# Minibinder variants against a WXG100 family type VII secretion target

The target is a WXG100 family type VII secretion target from Micrococcaceae.

Target sequence: MAIWGADVEQLRTLGSKLQAGAGEIEQQRSNLSRVLDSTNWEGPDATHFRGEWSGTHTAALNQVIQALKDAGQKATKNANEQDQASR

Starting binder, the first reference: SSGLTPSELAARFIKLMYRAAQLPSPEVRAEIRREMDEIIRDMEEKGVPPQKVEVFKLFKRLLLA

In silico complex, binder last:
């Protein structure tokens, strides 16, 4: 049974991946906001999309970002607790 | 699905992202991936600019690899 080190490293890796993913989504949320302002996309669909993006879609995406950060923090906290218990 | 506006498609996509963020089973992840692929195709068919569609494709890869 090889649970020391390996389990901690697996949890640290998961925590890091979740935080990195949250950061990438956050950057692309900002990028998409800029692209919407500058994109030559017109018509009723484009108008509606822009209207919803600034509020509804951004709020929903922020919840996704927070969920990933929370999961990453939990994974890191569990790794730190296991590391401390091993020492 | 083909009856949804690009804004409604984005809303559905983001709900799927939230489900993926809950770290569901592999079977549920595969279902989410399939639904995301369908939404991306529908966005392309409805004329959503490629730059926007690429952002959603990136979101799918970050969450579901």
């Amino acid at each position: 049974m090889a649970i020391w080190g390996a389990d901690v490293e697996q949890l640290r890796t998961l925590g890091s991946k979740l935080q990195a993913g949250a950061g990438e989504i956050e950057q692309q949320r900002s990028n998409l906001s800029r692209v919407l302002d500058s994109t030559n996309w017109e018509g009723p669909d484009a108008t509606h999309f822009r209207g919803e993006w600034s509020g509804t879609h951004t709020a929903a995406l922020n919840q996704v970002i927070q969920a990933l950060k929370d999961a990453g923090q939990k994974a890191t906290k569990n790794a730190n607790e296991q590391d401390q218990a091993s020492r | 699905s083909s009856g949804l506006t690009p804004s409604e498609l984005a809303a559905r996509f983001i709900k799927l992202m939230y489900r993926a963020a809950q770290l569901p089973s592999p079977e549920v992840r595969a279902e989410i991936r399939r639904e995301m692929d369908e939404i991306i195709r529908d966005m392309e068919e409805k004329g959503v600019p490629p730059q926007k569609v690429e952002v959603f494709k990136l979101f799918k890869r970050l969450l579901l690899a």

Every structure and every effect on binding described here is a computer prediction, not a measurement.

## 1. p.Pro49Glu

With p.Pro49Glu, predicted binding is much weaker, and the starting design remains the reference. Pro49 sits in a binder loop, against target Trp41. The variant has no reliable bound position, so its contacts are unknown. A flexible, charged side chain is probably a poor replacement for a rigid ring lying against tryptophan.

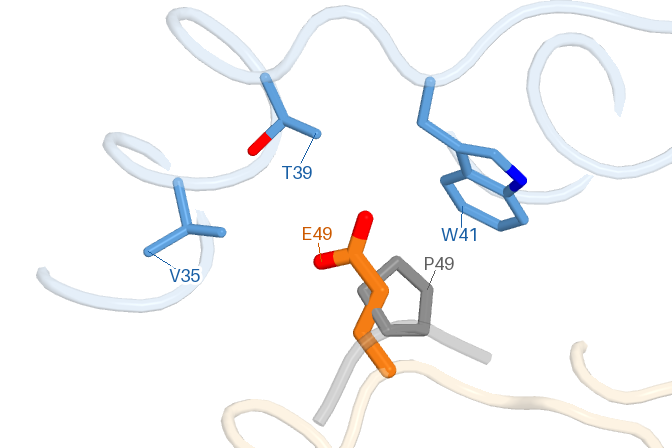
Binder p.Pro49Glu, with the old side chain in gray, the new one in orange, and target Val35, Thr39 and Trp41 in blue. Dashes in these pictures mark polar contacts in a single prediction; the text counts only contacts that most of the models share.

## 2. p.Leu58Glu

The modelled interface improves with p.Leu58Glu, and this variant becomes the reference. Either residue reaches from binder helix 3 to target Gln28, whose polar amide may suit a carboxylate better than a hydrocarbon. Nearby, binder Val55 gains contact with target Gln28, and binder Leu62 with target Ile25.

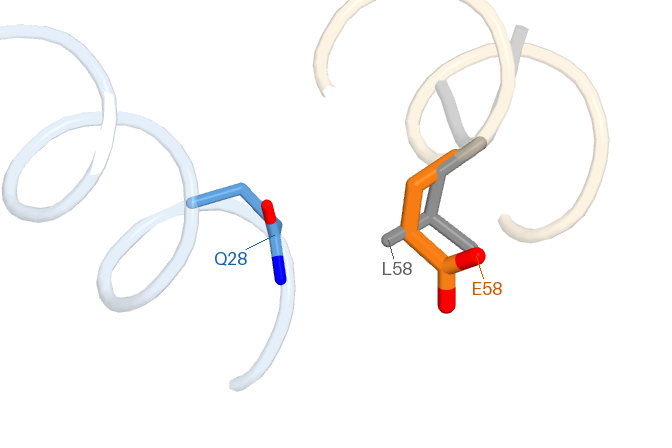
Binder p.Leu58Glu beside target Gln28.

## 3. p.Phe56Tyr

The substitution p.Phe56Tyr weakens predicted binding and is dropped. In helix 3, binder Phe56 touches target Leu32 and Phe49, whereas tyrosine keeps only Leu32. Binder Ala10 also loses target His57. The added hydroxyl is plausibly unwelcome among these nonpolar side chains.

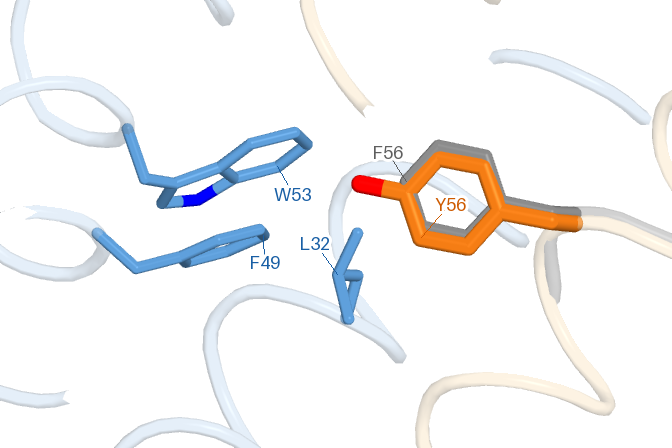
Binder p.Phe56Tyr with target Leu32, Phe49 and Trp53.

## 4. p.Ser7Asn

With p.Ser7Asn, the modelled interface deteriorates sharply, so serine stays. Ser7, in binder helix 1, lies against target His48 and Phe49 and hydrogen-bonds to Glu52 and His57. Asparagine keeps these neighbours and a bond to His57, but loses the Glu52 bond and the backbone bond to His57. Binder Lys52, Val55 and Leu62 lose contacts too, suggesting that the larger side chain shifts how the binder sits.

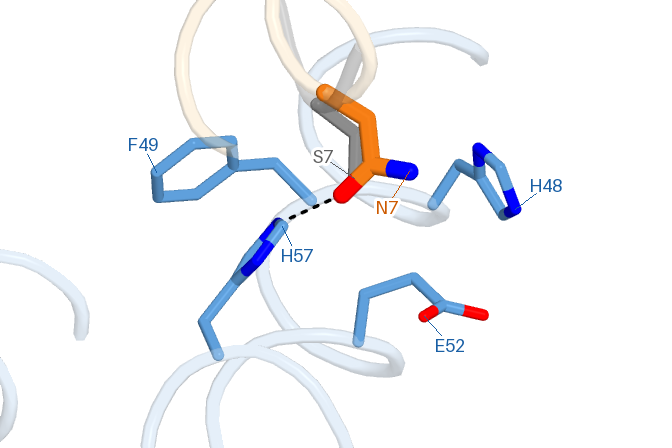
Binder p.Ser7Asn among target His48, Phe49, Glu52 and His57.

## 5. p.Glu58Asp

Predicted binding is about the same with p.Glu58Asp, and the reference keeps Glu58. The shorter acid still meets target Gln28, while binder Pro49 gains contact with target Thr39. Polarity or charge seems to matter more here than length.

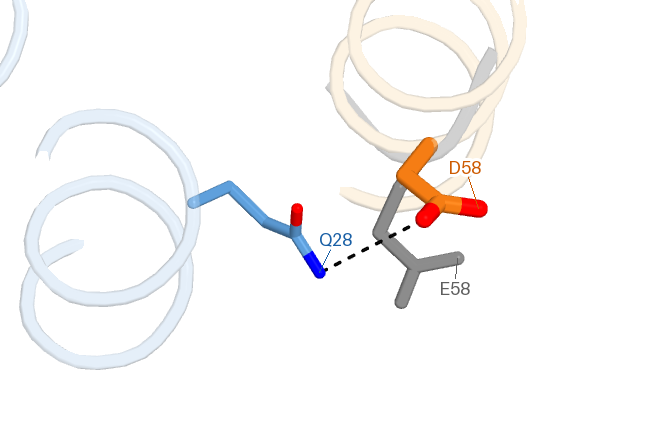
Binder p.Glu58Asp next to target Gln28.

## 6. p.Leu23Val and p.Leu63Tyr

Together, p.Leu23Val and p.Leu63Tyr make predicted binding far weaker, and neither is kept. In the reference, binder loop residue Leu23 touches target Leu18, and Leu63 in binder helix 3 meets target Ile25 and Leu68. The variant cannot be placed reliably. Tyrosine may fit that nonpolar patch poorly, but the two effects cannot be separated.

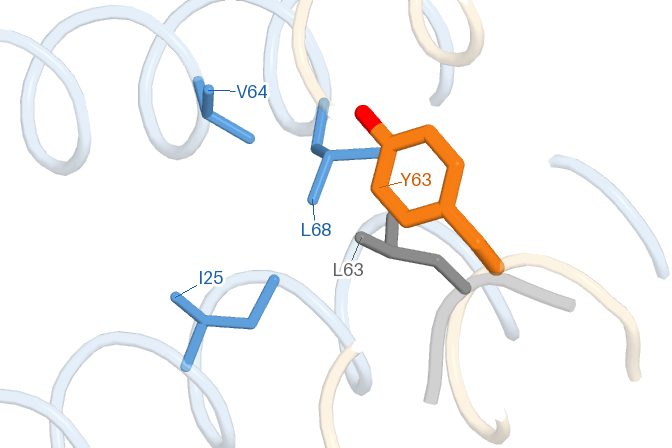
Binder p.Leu63Tyr with target Ile25, Val64 and Leu68.

## 7. p.Val55His

The modelled interface holds level with p.Val55His, which is not carried forward. Val55 in binder helix 3 rests against target Gln28 and Leu32. Histidine retains Leu32, reaches Asn31 and hydrogen-bonds to Gln28. The new bond may only repay the cost of taking polar groups out of water.

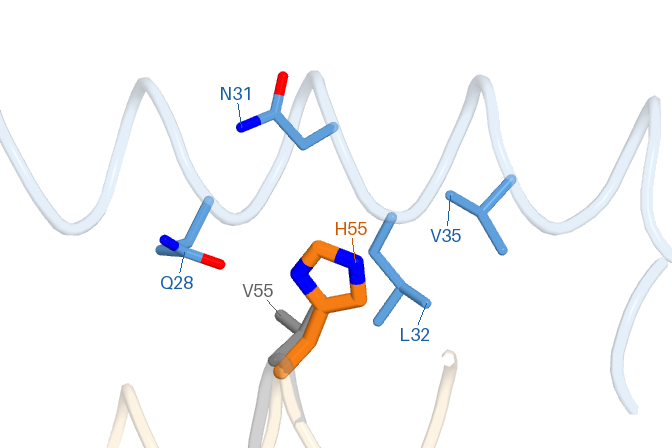
Binder p.Val55His near target Gln28, Asn31, Leu32 and Val35.

## 8. p.Gln22Tyr and p.Phe59Arg

Combining p.Gln22Tyr with p.Phe59Arg greatly weakens predicted binding, and the reference stands. Gln22 in binder helix 1 only grazes target Ala67, whereas Phe59 in helix 3 engages target Ile25, Gln28 and Leu61. No dependable complex emerges for the variant. Putting a charge into that largely hydrophobic site is the likelier cause, though neither substitution is tested alone.

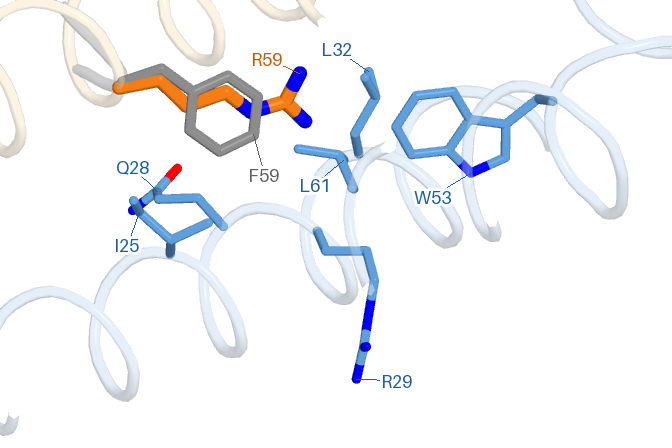
Binder p.Phe59Arg, laid onto the reference pose, with target Ile25, Gln28, Arg29, Leu32, Trp53 and Leu61.

## 9. p.Leu63Asn

With p.Leu63Asn, the modelled interface deteriorates severely, and leucine is retained. Binder Leu63 covers target Ile25 and Leu68, but asparagine scarcely reaches Ile25 and loses Leu68. Binder Val48 also parts from target Trp41. A short polar amide apparently cannot replace leucine on this aliphatic surface.

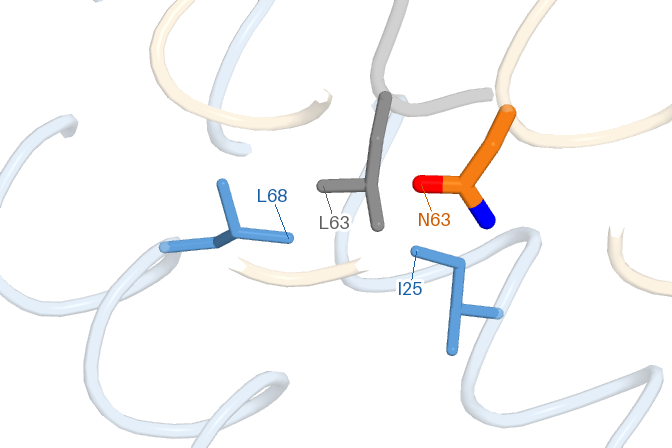
Binder p.Leu63Asn beside target Ile25 and Leu68.

## 10. p.Leu23Phe

The substitution p.Leu23Phe leaves predicted binding essentially unchanged and is not adopted. The aromatic ring preserves the binder loop's contact with target Leu18 and adds Ala71. There appears to be room for a larger hydrophobic residue, but no reward for it.

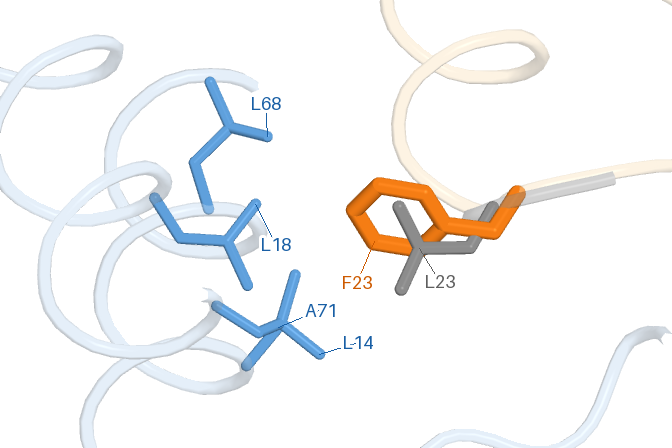
Binder p.Leu23Phe with target Leu14, Leu18, Leu68 and Ala71.

## 11. p.Ala21Trp and p.Gly47Asn

For p.Ala21Trp with p.Gly47Asn, predicted binding is much weaker, and both are discarded. Ala21 in binder helix 1 faces target Leu68, while binder loop residue Gly47 just brushes target Trp41. The variant's placement is too uncertain to read contacts from. Tryptophan could crowd the target helix, or the loop could need glycine's flexibility.

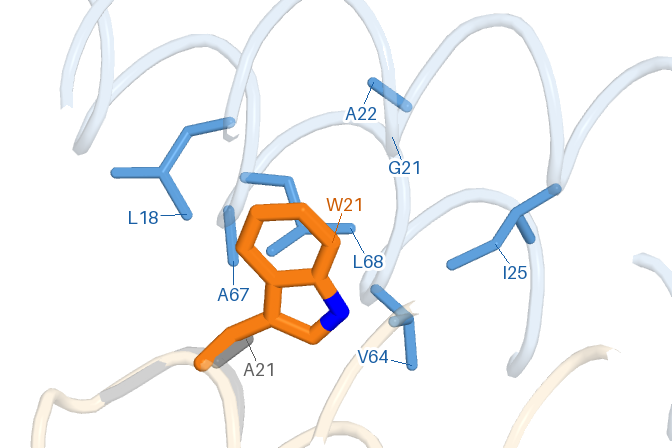
Binder p.Ala21Trp, overlaid on the reference pose, with target residues including Leu18, Ile25, Val64 and Leu68.

## 12. p.Leu23Met

With p.Leu23Met, the modelled interface neither improves nor deteriorates, so Leu23 stays. Methionine touches target Leu14 in place of Leu18. Trading one hydrophobic partner for another seems to cost this binder loop nothing.

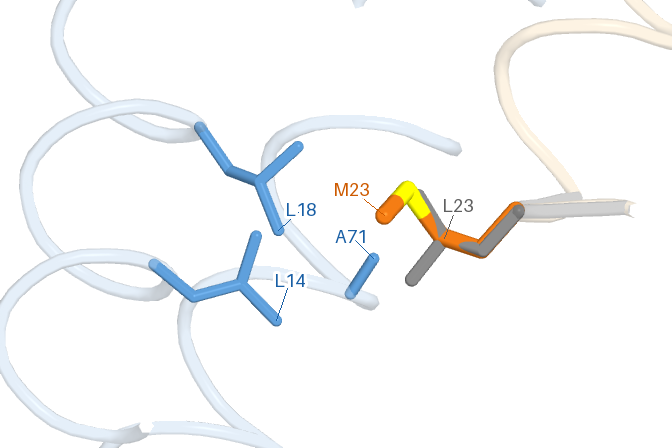
Binder p.Leu23Met near target Leu14, Leu18 and Ala71.

## 13. p.Thr5Arg and p.Ala10Asn

The pair p.Thr5Arg and p.Ala10Asn gives weaker predicted binding and is not kept. Binder loop residue Thr5 hardly reaches target Asp45, whereas arginine lies against target His48. In binder helix 1, Asn10 keeps alanine's contacts with target Phe49 and His57 and adds a hydrogen bond to His57.

Meanwhile, binder Ser7 trades a bond to target His57 for one to His48, and binder Lys52 loses its bond to target Thr39. The rearrangement around Ser7 may be the cost, but neither substitution can be singled out.

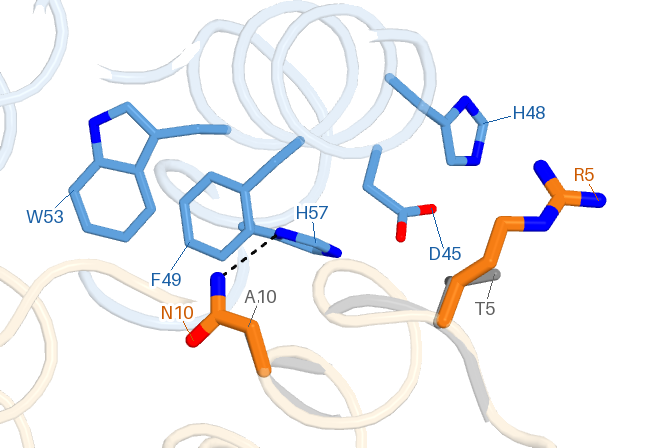
Binder p.Thr5Arg and p.Ala10Asn with target Asp45, His48, Phe49, Trp53 and His57.

## 14. p.Leu23Thr and p.Gln51Arg

When p.Leu23Thr is combined with p.Gln51Arg, the modelled interface deteriorates, leaving the reference in place. Binder Thr23 still meets target Leu18, and Arg51 in binder helix 3 skims target Val35 as glutamine does. The contacts do not explain the result. A more polar residue at 23 or a positive charge at 51 could contribute.

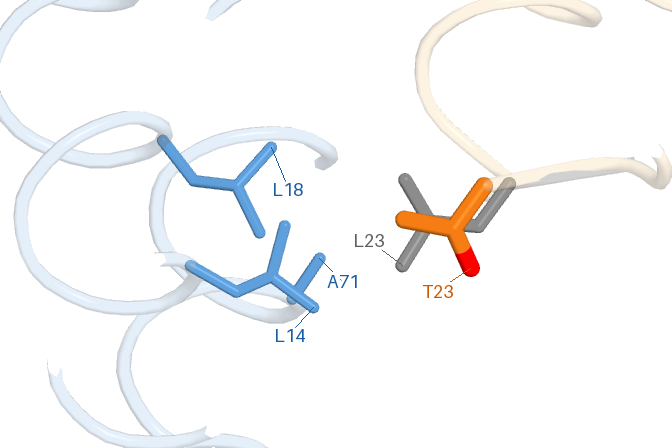
Binder p.Leu23Thr with target Leu14, Leu18 and Ala71.

## 15. p.Gln51Glu

With p.Gln51Glu, predicted binding is much stronger, and the variant becomes the reference. Binder residue 51 stays peripheral, exchanging a glancing contact with target Val35 for one with Asn40. Binder Lys52 moves its hydrogen bond from target Thr39 to the backbone of Val35. These small shifts hardly account for so large a gain, which may be partly electrostatic.

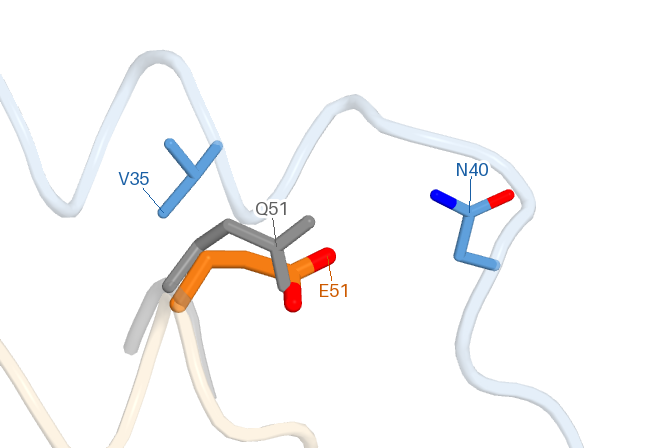
Binder p.Gln51Glu near target Val35 and Asn40.

## 16. p.Ile14Asn and p.Lys52His

The variant carrying p.Ile14Asn and p.Lys52His roughly matches the reference in predicted binding and does not replace it. In binder helix 1, residue 14 keeps target Ala60 and swaps His57 for Leu61. Binder His52 retains target Leu32, Val35, Leu36 and Trp41, and hydrogen-bonds to Thr39 instead of the Val35 backbone.

Binder Glu51 gains target Val35, while target His57 loses its contact with binder Ala10 and the backbone bond from Ser7. Both substitutions may be tolerated, or their effects may cancel.

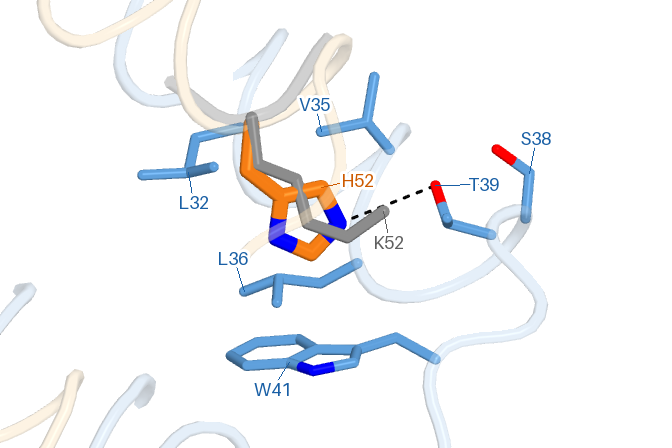
Binder p.Lys52His among target Leu32, Val35, Leu36, Ser38, Thr39 and Trp41.

## 17. p.Lys52Val and p.Leu62Ile

With p.Lys52Val and p.Leu62Ile, the modelled interface improves, and both enter the reference. In binder helix 3, Val52 keeps only target Leu32, giving up lysine's hydrogen bond and its contacts with Val35, Leu36 and Trp41. Further along, binder Ile62 retains target Glu24 and Ile25 and adds Gly21. Binder Glu51 also gains target Val35. Removing a charge from hydrophobic surroundings could help, as could a closer fit at 62, but the credit belongs to the pair.

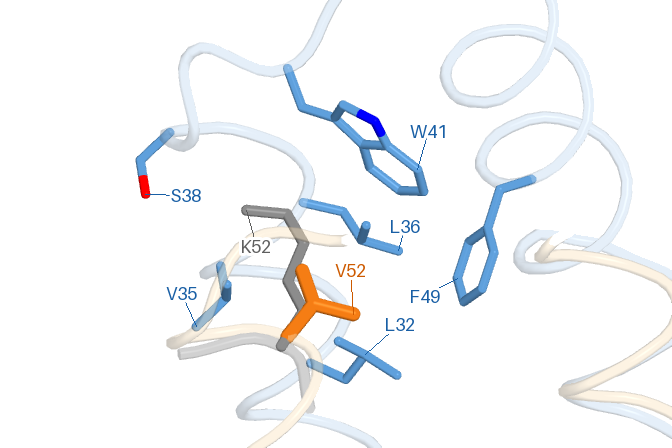
Binder p.Lys52Val with target Leu32, Val35, Leu36, Ser38, Trp41 and Phe49.

## 18. p.Phe56Ile

The substitution p.Phe56Ile makes no appreciable difference to predicted binding, and Phe56 stays. Isoleucine loses target Phe49 and only grazes Leu32, while binder Phe59 gains target Trp53. The ring thus seems dispensable, which suggests that tyrosine's penalty in variant 3 comes from its hydroxyl rather than simply from losing Phe49.

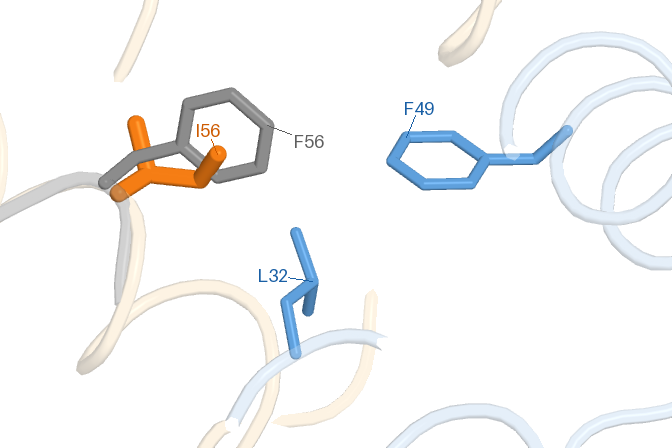
Binder p.Phe56Ile beside target Leu32 and Phe49.

## 19. p.Ala21Leu and p.Leu63Tyr

Pairing p.Ala21Leu with p.Leu63Tyr weakens predicted binding, and neither is retained. Binder Leu21 keeps target Leu68 and adds Val64, while binder Tyr63 keeps target Ile25 but exchanges Leu68 for Val64. Along binder helix 1, Tyr18 loses target Gln63 and Ala67, and Ala10 loses target His57. Two enlarged side chains converging on Val64 may lift that helix, though their separate roles are unresolved.

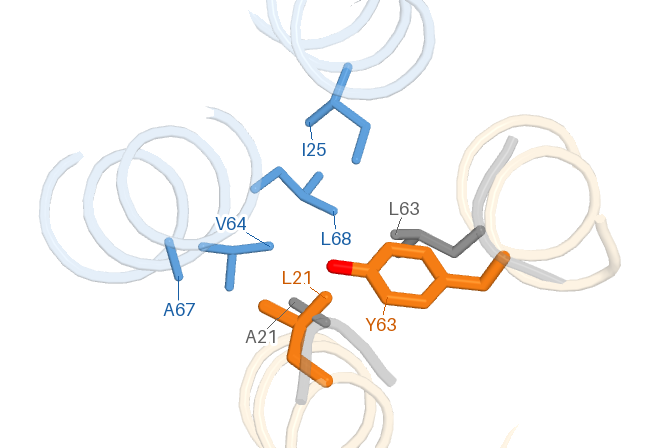
Binder p.Ala21Leu and p.Leu63Tyr with target Ile25, Val64, Ala67 and Leu68.

## What this target wants from a binder

The best design overall is variant 17, which carries p.Gln51Glu, p.Lys52Val, p.Leu58Glu and p.Leu62Ile. Its modelled interface is well defined, and its predicted binding is much stronger than that of the starting binder.

Final sequence: SSGLTPSELAARFIKLMYRAAQLPSPEVRAEIRREMDEIIRDMEEKGVPPEVVEVFKEFKRILLA

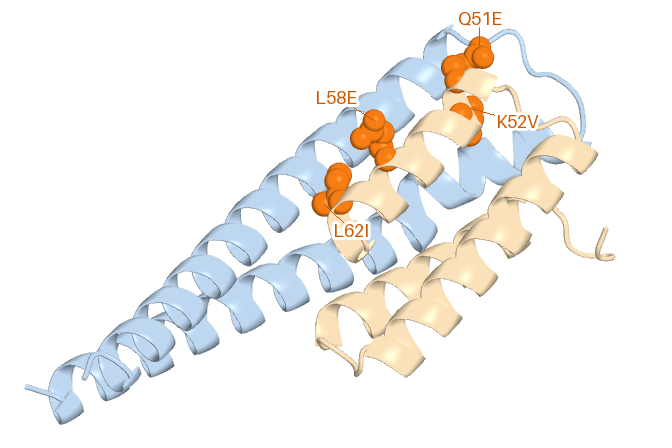
The whole final complex, with the target in pale blue, the binder in pale orange and side chains that differ from the start as orange spheres.

The predictions favor a hydrophobic face built from binder helices 1 and 3. Binder Met17, Ala21, Phe59 and Leu63 cover target Ile25, Leu61, Val64 and Leu68, while binder Val48 and Pro49 rest against target Trp41. Single substitutions point most clearly to proline at 49, an aliphatic residue at 63 and a small hydrogen-bonding serine at 7, beside target His57.

At the margins, the predictions favor glutamate at binder position 51, which hydrogen-bonds to target Thr39 in the final model, and either acid at 58, beside target Gln28. Binder Val52 and Ile62 are favored as a pair. There is latitude at binder positions 23 (leucine, phenylalanine or methionine), 55 (valine or histidine) and 56 (phenylalanine or isoleucine).

In the binder, the predictions argue against glutamate at 49, asparagine at 7 or 63, and tyrosine at 56. On the less direct evidence of paired substitutions, they also disfavor arginine at 59, added bulk at 21 and 63, and larger polar residues around Ser7. An extra contact or hydrogen bond is not by itself a reason to expect stronger binding.